# Recognition of a fatty acid kinase domain by a helical minibinder

The starting design was an 86-residue minibinder that rested three of its helices against a fatty acid kinase subunit A-like C-terminal domain-containing protein from Chloroflexota. All structures and binding outcomes described here were computed rather than measured.

Target: MLSFNPEAPWQENIQSMTNSLSNVTSIEVAAAVRSTKIGKVEVQKGQYIGILEGELVIADNNPEQALLLTLGLTNINTDSIVSIYYGNHKTPVDAQSVASKLEKEFPDIQIDVIDGGQPHFQYLASIE

Starting design: MEEEEEEMREAIREFWKKIEKAAKKKTSKEYKALYDLIEEFDEEVLIELLKSLAKEAKKTDDRSRRVLFIILIKTIKFQLEVLSMS

Here is the predicted structure of the unmutated complex.
Amino acid sequence: MLSFNPEAPWQENIQSMTNSLSNVTSIEVAAAVRSTKIGKVEVQKGQYIGILEGELVIADNNPEQALLLTLGLTNINTDSIVSIYYGNHKTPVDAQSVASKLEKEFPDIQIDVIDGGQPHFQYLASIE
Amino acid sequence: MEEEEEEMREAIREFWKKIEKAAKKKTSKEYKALYDLIEEFDEEVLIELLKSLAKEAKKTDDRSRRVLFIILIKTIKFQLEVLSMS
């Protein structure tokens, strides 16, 4: 369940506070639990969604591709520092495949691949 | 009312002790312990943790600590959405 309750006043305040972490771009990849359309993005149940700074921007059948496509919407460059936390249902090989593709495009980019163990996100990522 | 506030403060203090342990050890076992607690906390505790995590994430000059705080912020936001649906 990825939608906020718009009538919850804490949600808007907390969103504002966490969005002010301006030196870090945040990405989440999660499984879609229902079909929906958000903006231009059509999501089928069972796909993986990429969320960039709280906004759903990508839907893809493959979670590693969802992460890569979402990263591609950022201002990532060789001077960026990327952290990739993979969840409890992913392997280090899965996460490293994303890192390897980024390294091909941005030689010498710094990427940390970390076993995050999170139960509800295939990937969490940060770019600074 | 005062008893509930003290229970909340103690829960937050204990959770922060576990955050500091996870930040030092950086193992999935310590991260899992944090995630399990987030699922047990009520809305008031989660909101206060979000406030303190956001504040500490802005203050720290340690990148690995900042990333951990951001991960926890997103995990807590997810749990708050779950609670708002029930």

Binder helix 3 lay along the target's Trp10, Ile14, Met17 and Leu21, while helix 2 met the target segment from Asp115 to His120. Helix 4 crossed the target's strands, forming salt bridges with its Glu28, Asp112 and Glu128.

## 1. R63W and F78R

Binder Arg63 formed salt bridges with target Asp112 and Glu128, and binder Phe78 lay against target Leu2, His120 and Phe121. The R63W/F78R variant was predicted to bind less favorably than the starting design and was dropped. It could not be placed reliably on the target; losing either the charge pairing or the aromatic packing may have been responsible.

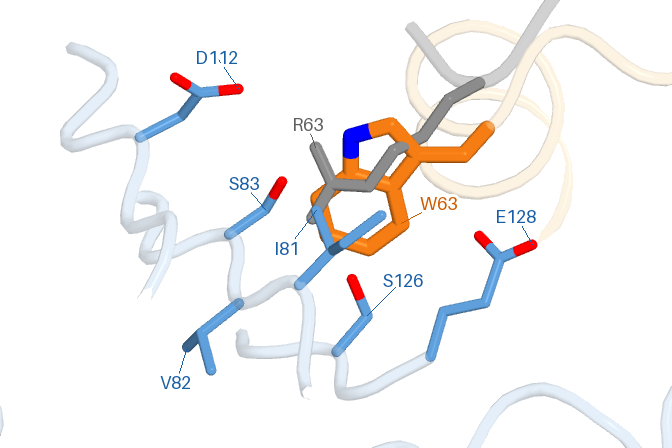
R63W near target Asp112 and Glu128, with the old side chain gray, the new one orange and target residues blue. Each close-up shows one of several predicted models, with close polar atoms joined by dashes; only those that persist from model to model count as bonds in the text.

## 2. K58N and V67S

Binder Lys58 touched target Leu21, and binder Val67 touched target Tyr85. With K58N and V67S introduced, the design was predicted to bind more tightly and became the running best. Both contacts survived, and Ser67 added hydrogen bonds to target Ser83 and Ser126. A small hydroxyl group plausibly suited this polar patch, although neither substitution was tested alone.

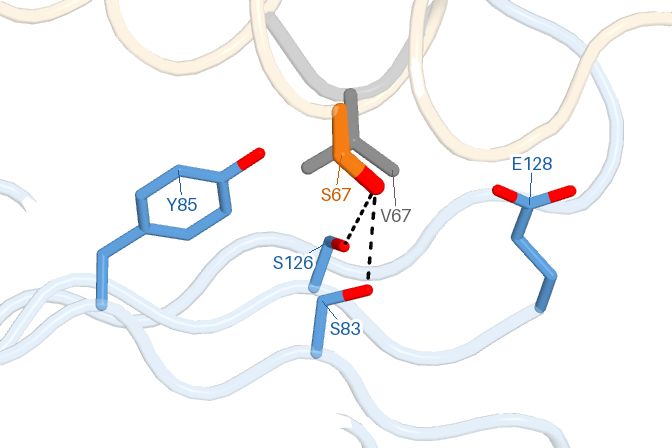
V67S beside target Ser83, Tyr85 and Ser126.

## 3. E43F and A54I

In binder helix 3, Glu43 hydrogen-bonded to target Trp10 and Ala54 touched target Met17. E43F with A54I strengthened predicted binding, and both were kept. Phe43 packed against Trp10, which lost its contact with binder Ile47, while Ile54 reached target Thr18 as well as Met17. Together they probably buried more of the target helix's nonpolar face.

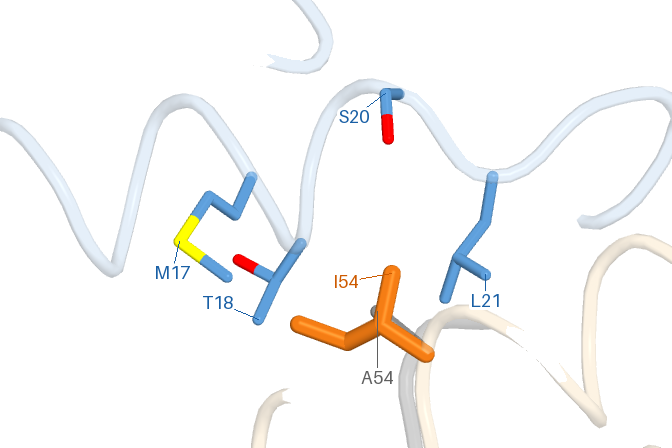
A54I beside target Met17 and Thr18.

## 4. N58E and E81R

Binder Asn58 and Glu81 rested on target Leu21 and Trp10, respectively. The computed result of N58E with E81R was poorer binding, so neither was kept. Glu58 gained a hydrogen bond to target Ser20, but Arg81 only grazed target Trp10 and Gln11. Looser packing may have outweighed the added bond.

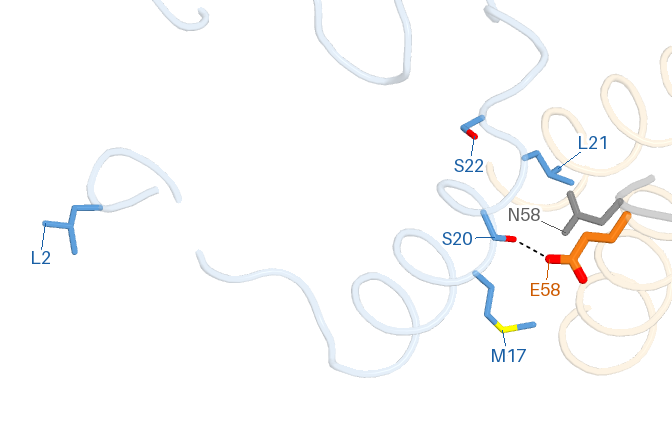
N58E near target Ser20 and Leu21.

## 5. I19A, Y31L, N58K and I71V

Binder Ile19 had no lasting target contact. Tyr31 touched target Tyr85 and Gly116, Asn58 touched target Leu21, and Ile71 touched target Tyr85 and Leu124. This variant was predicted to bind far more favorably than the running best and replaced it.

The smaller Leu31 and Val71 kept their predecessors' partners, and the restored Lys58 hydrogen-bonded to target Ser20. The backbone of binder Leu68 also gained a hydrogen bond to Tyr85. Less bulk around that tyrosine may have let the helices settle, but no single substitution could be credited.

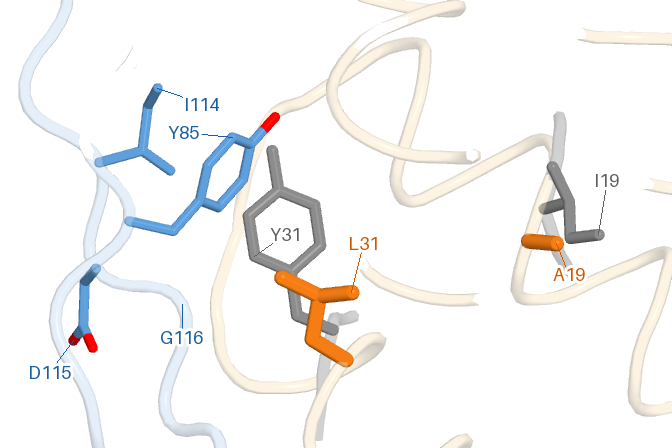
Y31L and I19A, shown with target Tyr85 and Gly116.

## 6. I70L and K77M

In binder helix 4, Ile70 touched target Val24 and Lys77 touched target Ile14. Once I70L and K77M were introduced, the modelled binder became tighter, and both were carried forward. Leu70 spanned target Leu21 and Val24, whereas Met77 found no consistent partner in this model. Leucine's shape may have fitted better, or removing a charge near Ile14 may have helped.

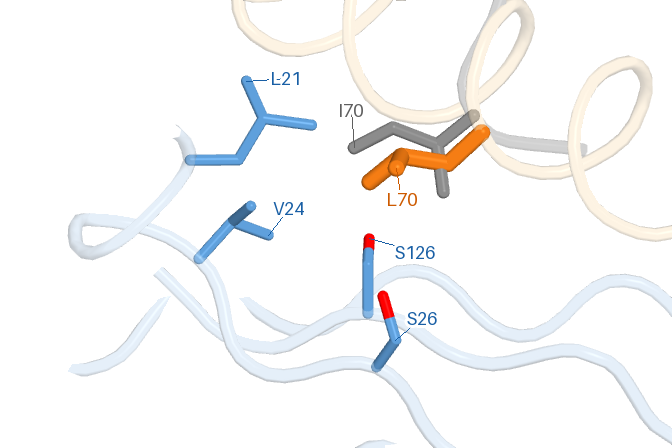
I70L beside target Leu21 and Val24.

## 7. K51Y and S64K

Binder Lys51 brushed target Ile14 and Met17, and Ser64 brushed target Tyr85. K51Y with S64K left predicted binding essentially unchanged and was not adopted. Tyr51 packed against both nonpolar residues and hydrogen-bonded to target Asn13, while Lys64 stayed peripheral. The added contacts brought no evident benefit.

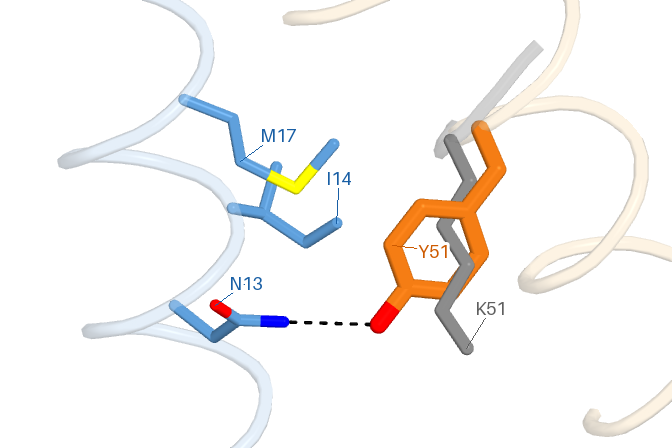
K51Y beside target Asn13, Ile14 and Met17.

## 8. K26I and K51Y

Lys26, in a binder loop, lay against target Ile114, while Lys51 skimmed target Ile14 and Met17. The prediction for K26I with K51Y was poorer binding, and the running best stood. Ile26 still met Ile114 and Tyr51 met Met17, but contacts elsewhere disappeared, including that of binder Ser28 with target Asp115. The loop substitution may have disturbed neighboring helix 2.

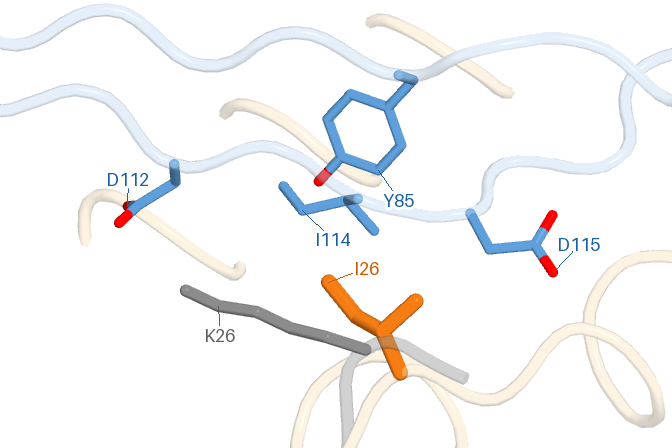
K26I near target Ile114 and Asp115.

## 9. K51Y and V82E

Binder Lys51 lightly touched the target helix, and Val82 had no regular target partner. In the modelled complex, the K51Y/V82E variant bound about as favorably as the running best, which was retained. Tyr51 covered target Ile14 and Met17, while Glu82 stayed off the interface, where its charge probably mattered little.

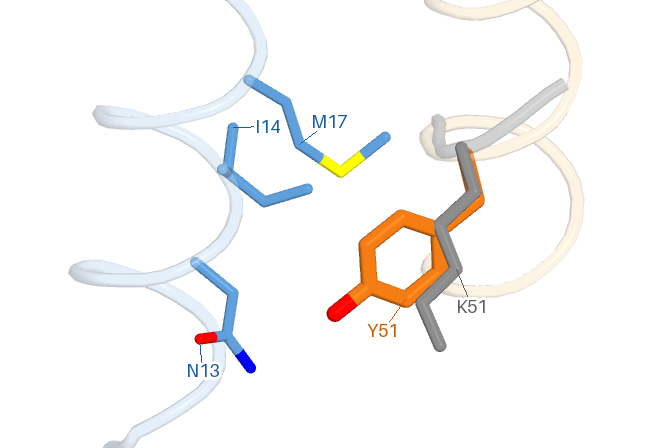
K51Y with target Ile14 and Met17.

## 10. K51Y and S86Q

K51Y again replaced the lysine at the edge of target Ile14 and Met17, while S86Q changed the binder's free terminal serine. The design became neither tighter nor weaker in the prediction and was set aside. Tyr51 hydrogen-bonded to target Asn13, and Gln86 remained unengaged. Such a bond may merely have replaced one to water.

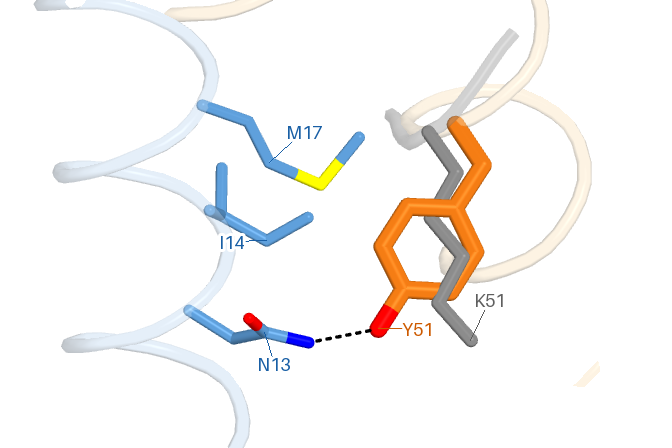
K51Y near target Asn13 and Met17.

## 11. L50A and E81L

Binder Leu50 rested on target Ile14, and Glu81 grazed target Ser3 and Gln11. L50A with E81L strengthened computed binding, giving a new running best. Ala50 still reached Ile14, and Leu81 packed against target Leu2. Exchanging a poorly engaged carboxylate for a nonpolar contact was a plausible benefit, though the two effects were not separated.

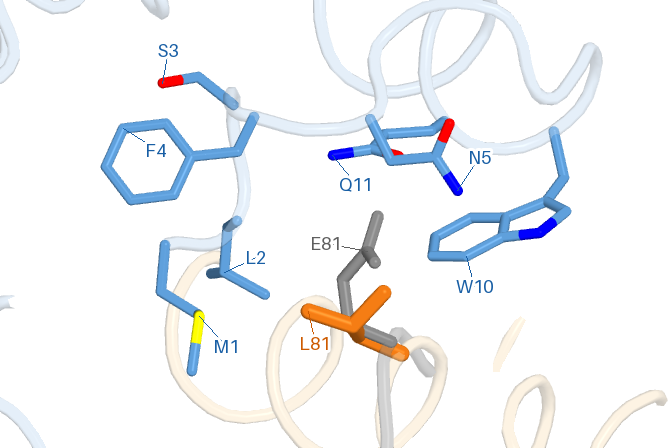
E81L among target Leu2, Ser3, Trp10 and Gln11.

## 12. K51Y and M85A

Binder Lys51 now rested on target Met17, while binder Met85 made no persistent contact. The modelled verdict on K51Y with M85A was that binding was unaffected, and neither was kept. Tyr51 added target Ile14 and Ala85 stayed clear. Further contacts appeared elsewhere, so the contacts did not explain the flat result.

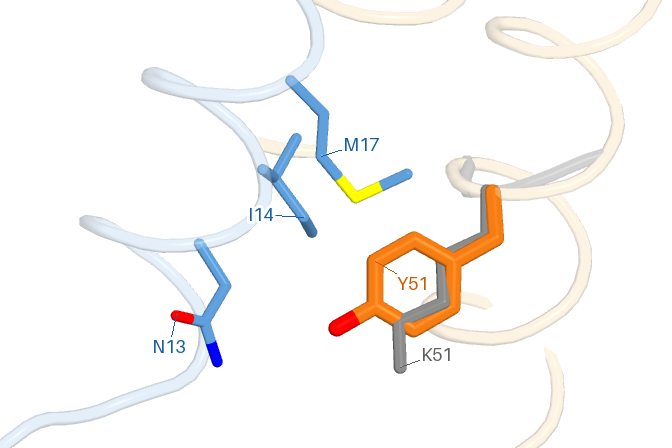
K51Y alongside target Ile14 and Met17.

## 13. K51Y and S64K

This pair returned on the updated binder, where Lys51 touched target Met17 and Ser64 skimmed target Tyr85. The variant was predicted to bind about as favorably as the running best, which stayed. Tyr51 again reached target Ile14. Lys64 only brushed target Tyr85 and Asp112, apparently too loosely to form a salt bridge with the latter.

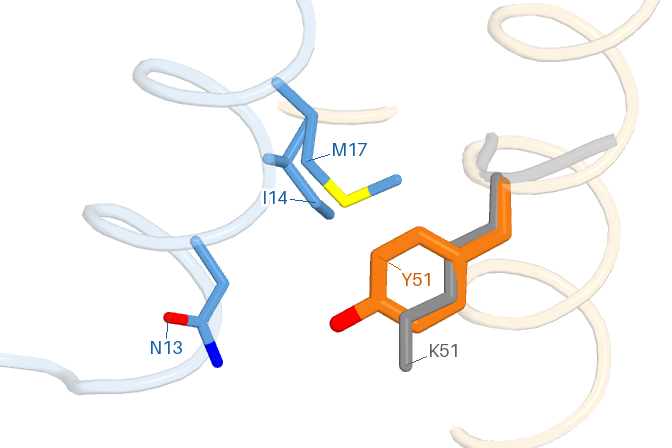
K51Y with target Asn13, Ile14 and Met17.

## 14. K26I and K51Y

Binder Lys26 and Lys51 contacted target Ile114 and Met17, respectively. With K26I and K51Y in place, the design became a weaker predicted binder and was discarded. Tyr51 spread over target Asn13, Ile14 and Met17, but Ile26 scarcely reached Ile114. Since K51Y had been neutral in every other pairing, K26I was the likelier cause.

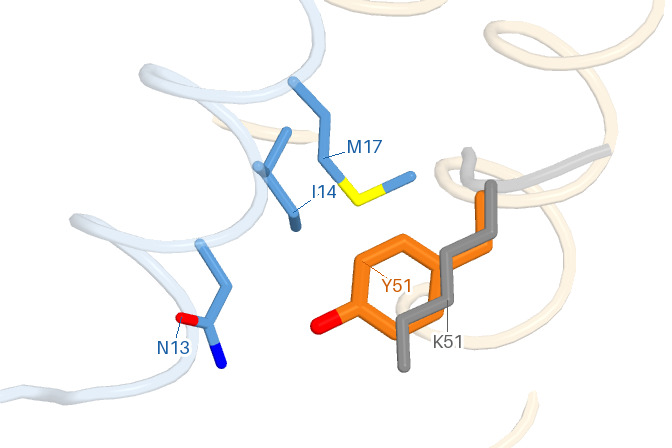
K51Y next to target Asn13, Ile14 and Met17.

## 15. R66G and L68F

Binder Arg66 formed a salt bridge with target Glu128, and the Leu68 backbone hydrogen-bonded to target Tyr85. R66G with L68F greatly weakened predicted binding and was rejected. Phe68 kept the backbone bond and added packing against Tyr85, but Gly66 lost touch with the target. The missing salt bridge and glycine's tendency to destabilize helices were both plausible costs.

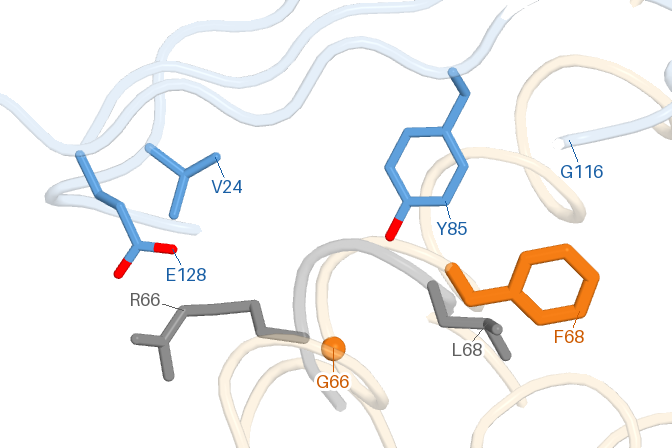
L68F and R66G, shown with target Tyr85 and Glu128.

## 16. R63N and L68F

Binder Arg63 engaged target Ile81, Ser83, Asp112 and Glu128, while the Leu68 backbone bonded to target Tyr85. The computed outcome of R63N with L68F was poorer binding, leaving the running best in place. Asn63 touched only Glu128, and Phe68 traded the backbone bond for packing. Asparagine probably lacked the necessary reach and charge, although Phe68 could have contributed here and in the preceding variant.

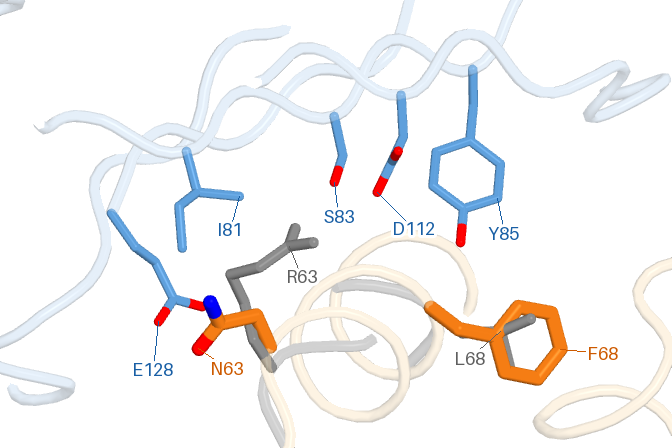
R63N and L68F near target Ser83, Tyr85, Asp112 and Glu128.

## 17. Y35Q and R66Q

Binder Tyr35 lay along target Gly116 to Pro119 and hydrogen-bonded to the Gly116 backbone; Arg66 paired with target Glu128. The Y35Q/R66Q variant was predicted to bind far less favorably than the running best and was dropped. No dependable bound arrangement emerged. Glutamine presumably could not replace the ring, the charge or both.

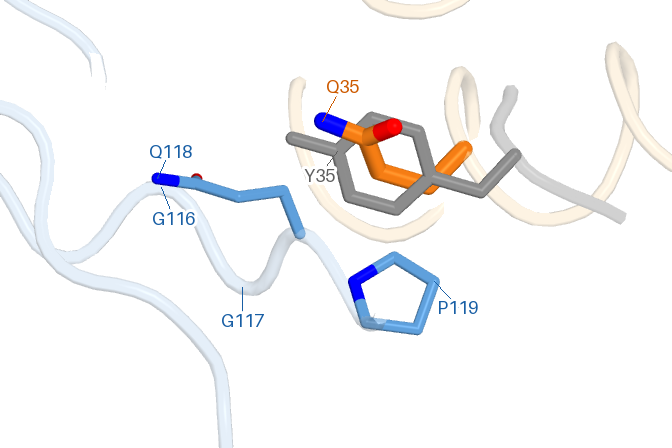
Y35Q beside target Gly116, Gly117, Gln118 and Pro119.

## The resulting design

Variant 11 was the best overall, with a confidently modelled interface and far better predicted binding than the start. It carried I19A, Y31L, E43F, L50A, A54I, V67S, I70L, I71V, K77M and E81L, with position 58 returned to lysine.

Final design: MEEEEEEMREAIREFWKKAEKAAKKKTSKELKALYDLIEEFDFEVLIELAKSLIKEAKKTDDRSRRSLFLVLIKTIMFQLLVLSMS

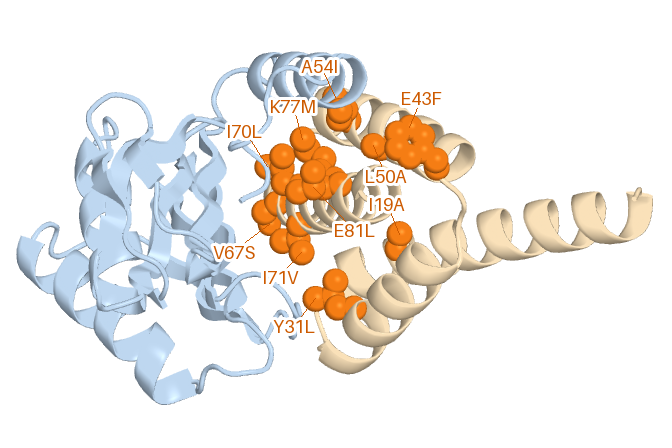
The final complex, with the target pale blue, the binder pale orange and side chains that differ from the start as orange spheres.

## What this target wants from a binder

The predictions favored nonpolar cover for the target's stretch from Leu2 to Val24, supplied by binder Phe43, Ile54, Leu70, Met77 and Leu81. Around target Tyr85 they favored modestly sized side chains: Leu31, Val71 and a hydrogen-bonding Ser67. These preferences were inferred from grouped substitutions.

The best models also kept binder Arg63, Arg66 and Lys74 opposite target Asp112, Glu128 and Glu28, respectively, and aromatic Tyr35 and Phe78 on the target loop from Gly116 to Phe121. The predictions disfavored variants that removed those arginines or rings, or that carried binder Ile26, Phe68, or Glu58 with Arg81. Tyrosine at binder position 51 offered extra contacts but no predicted gain.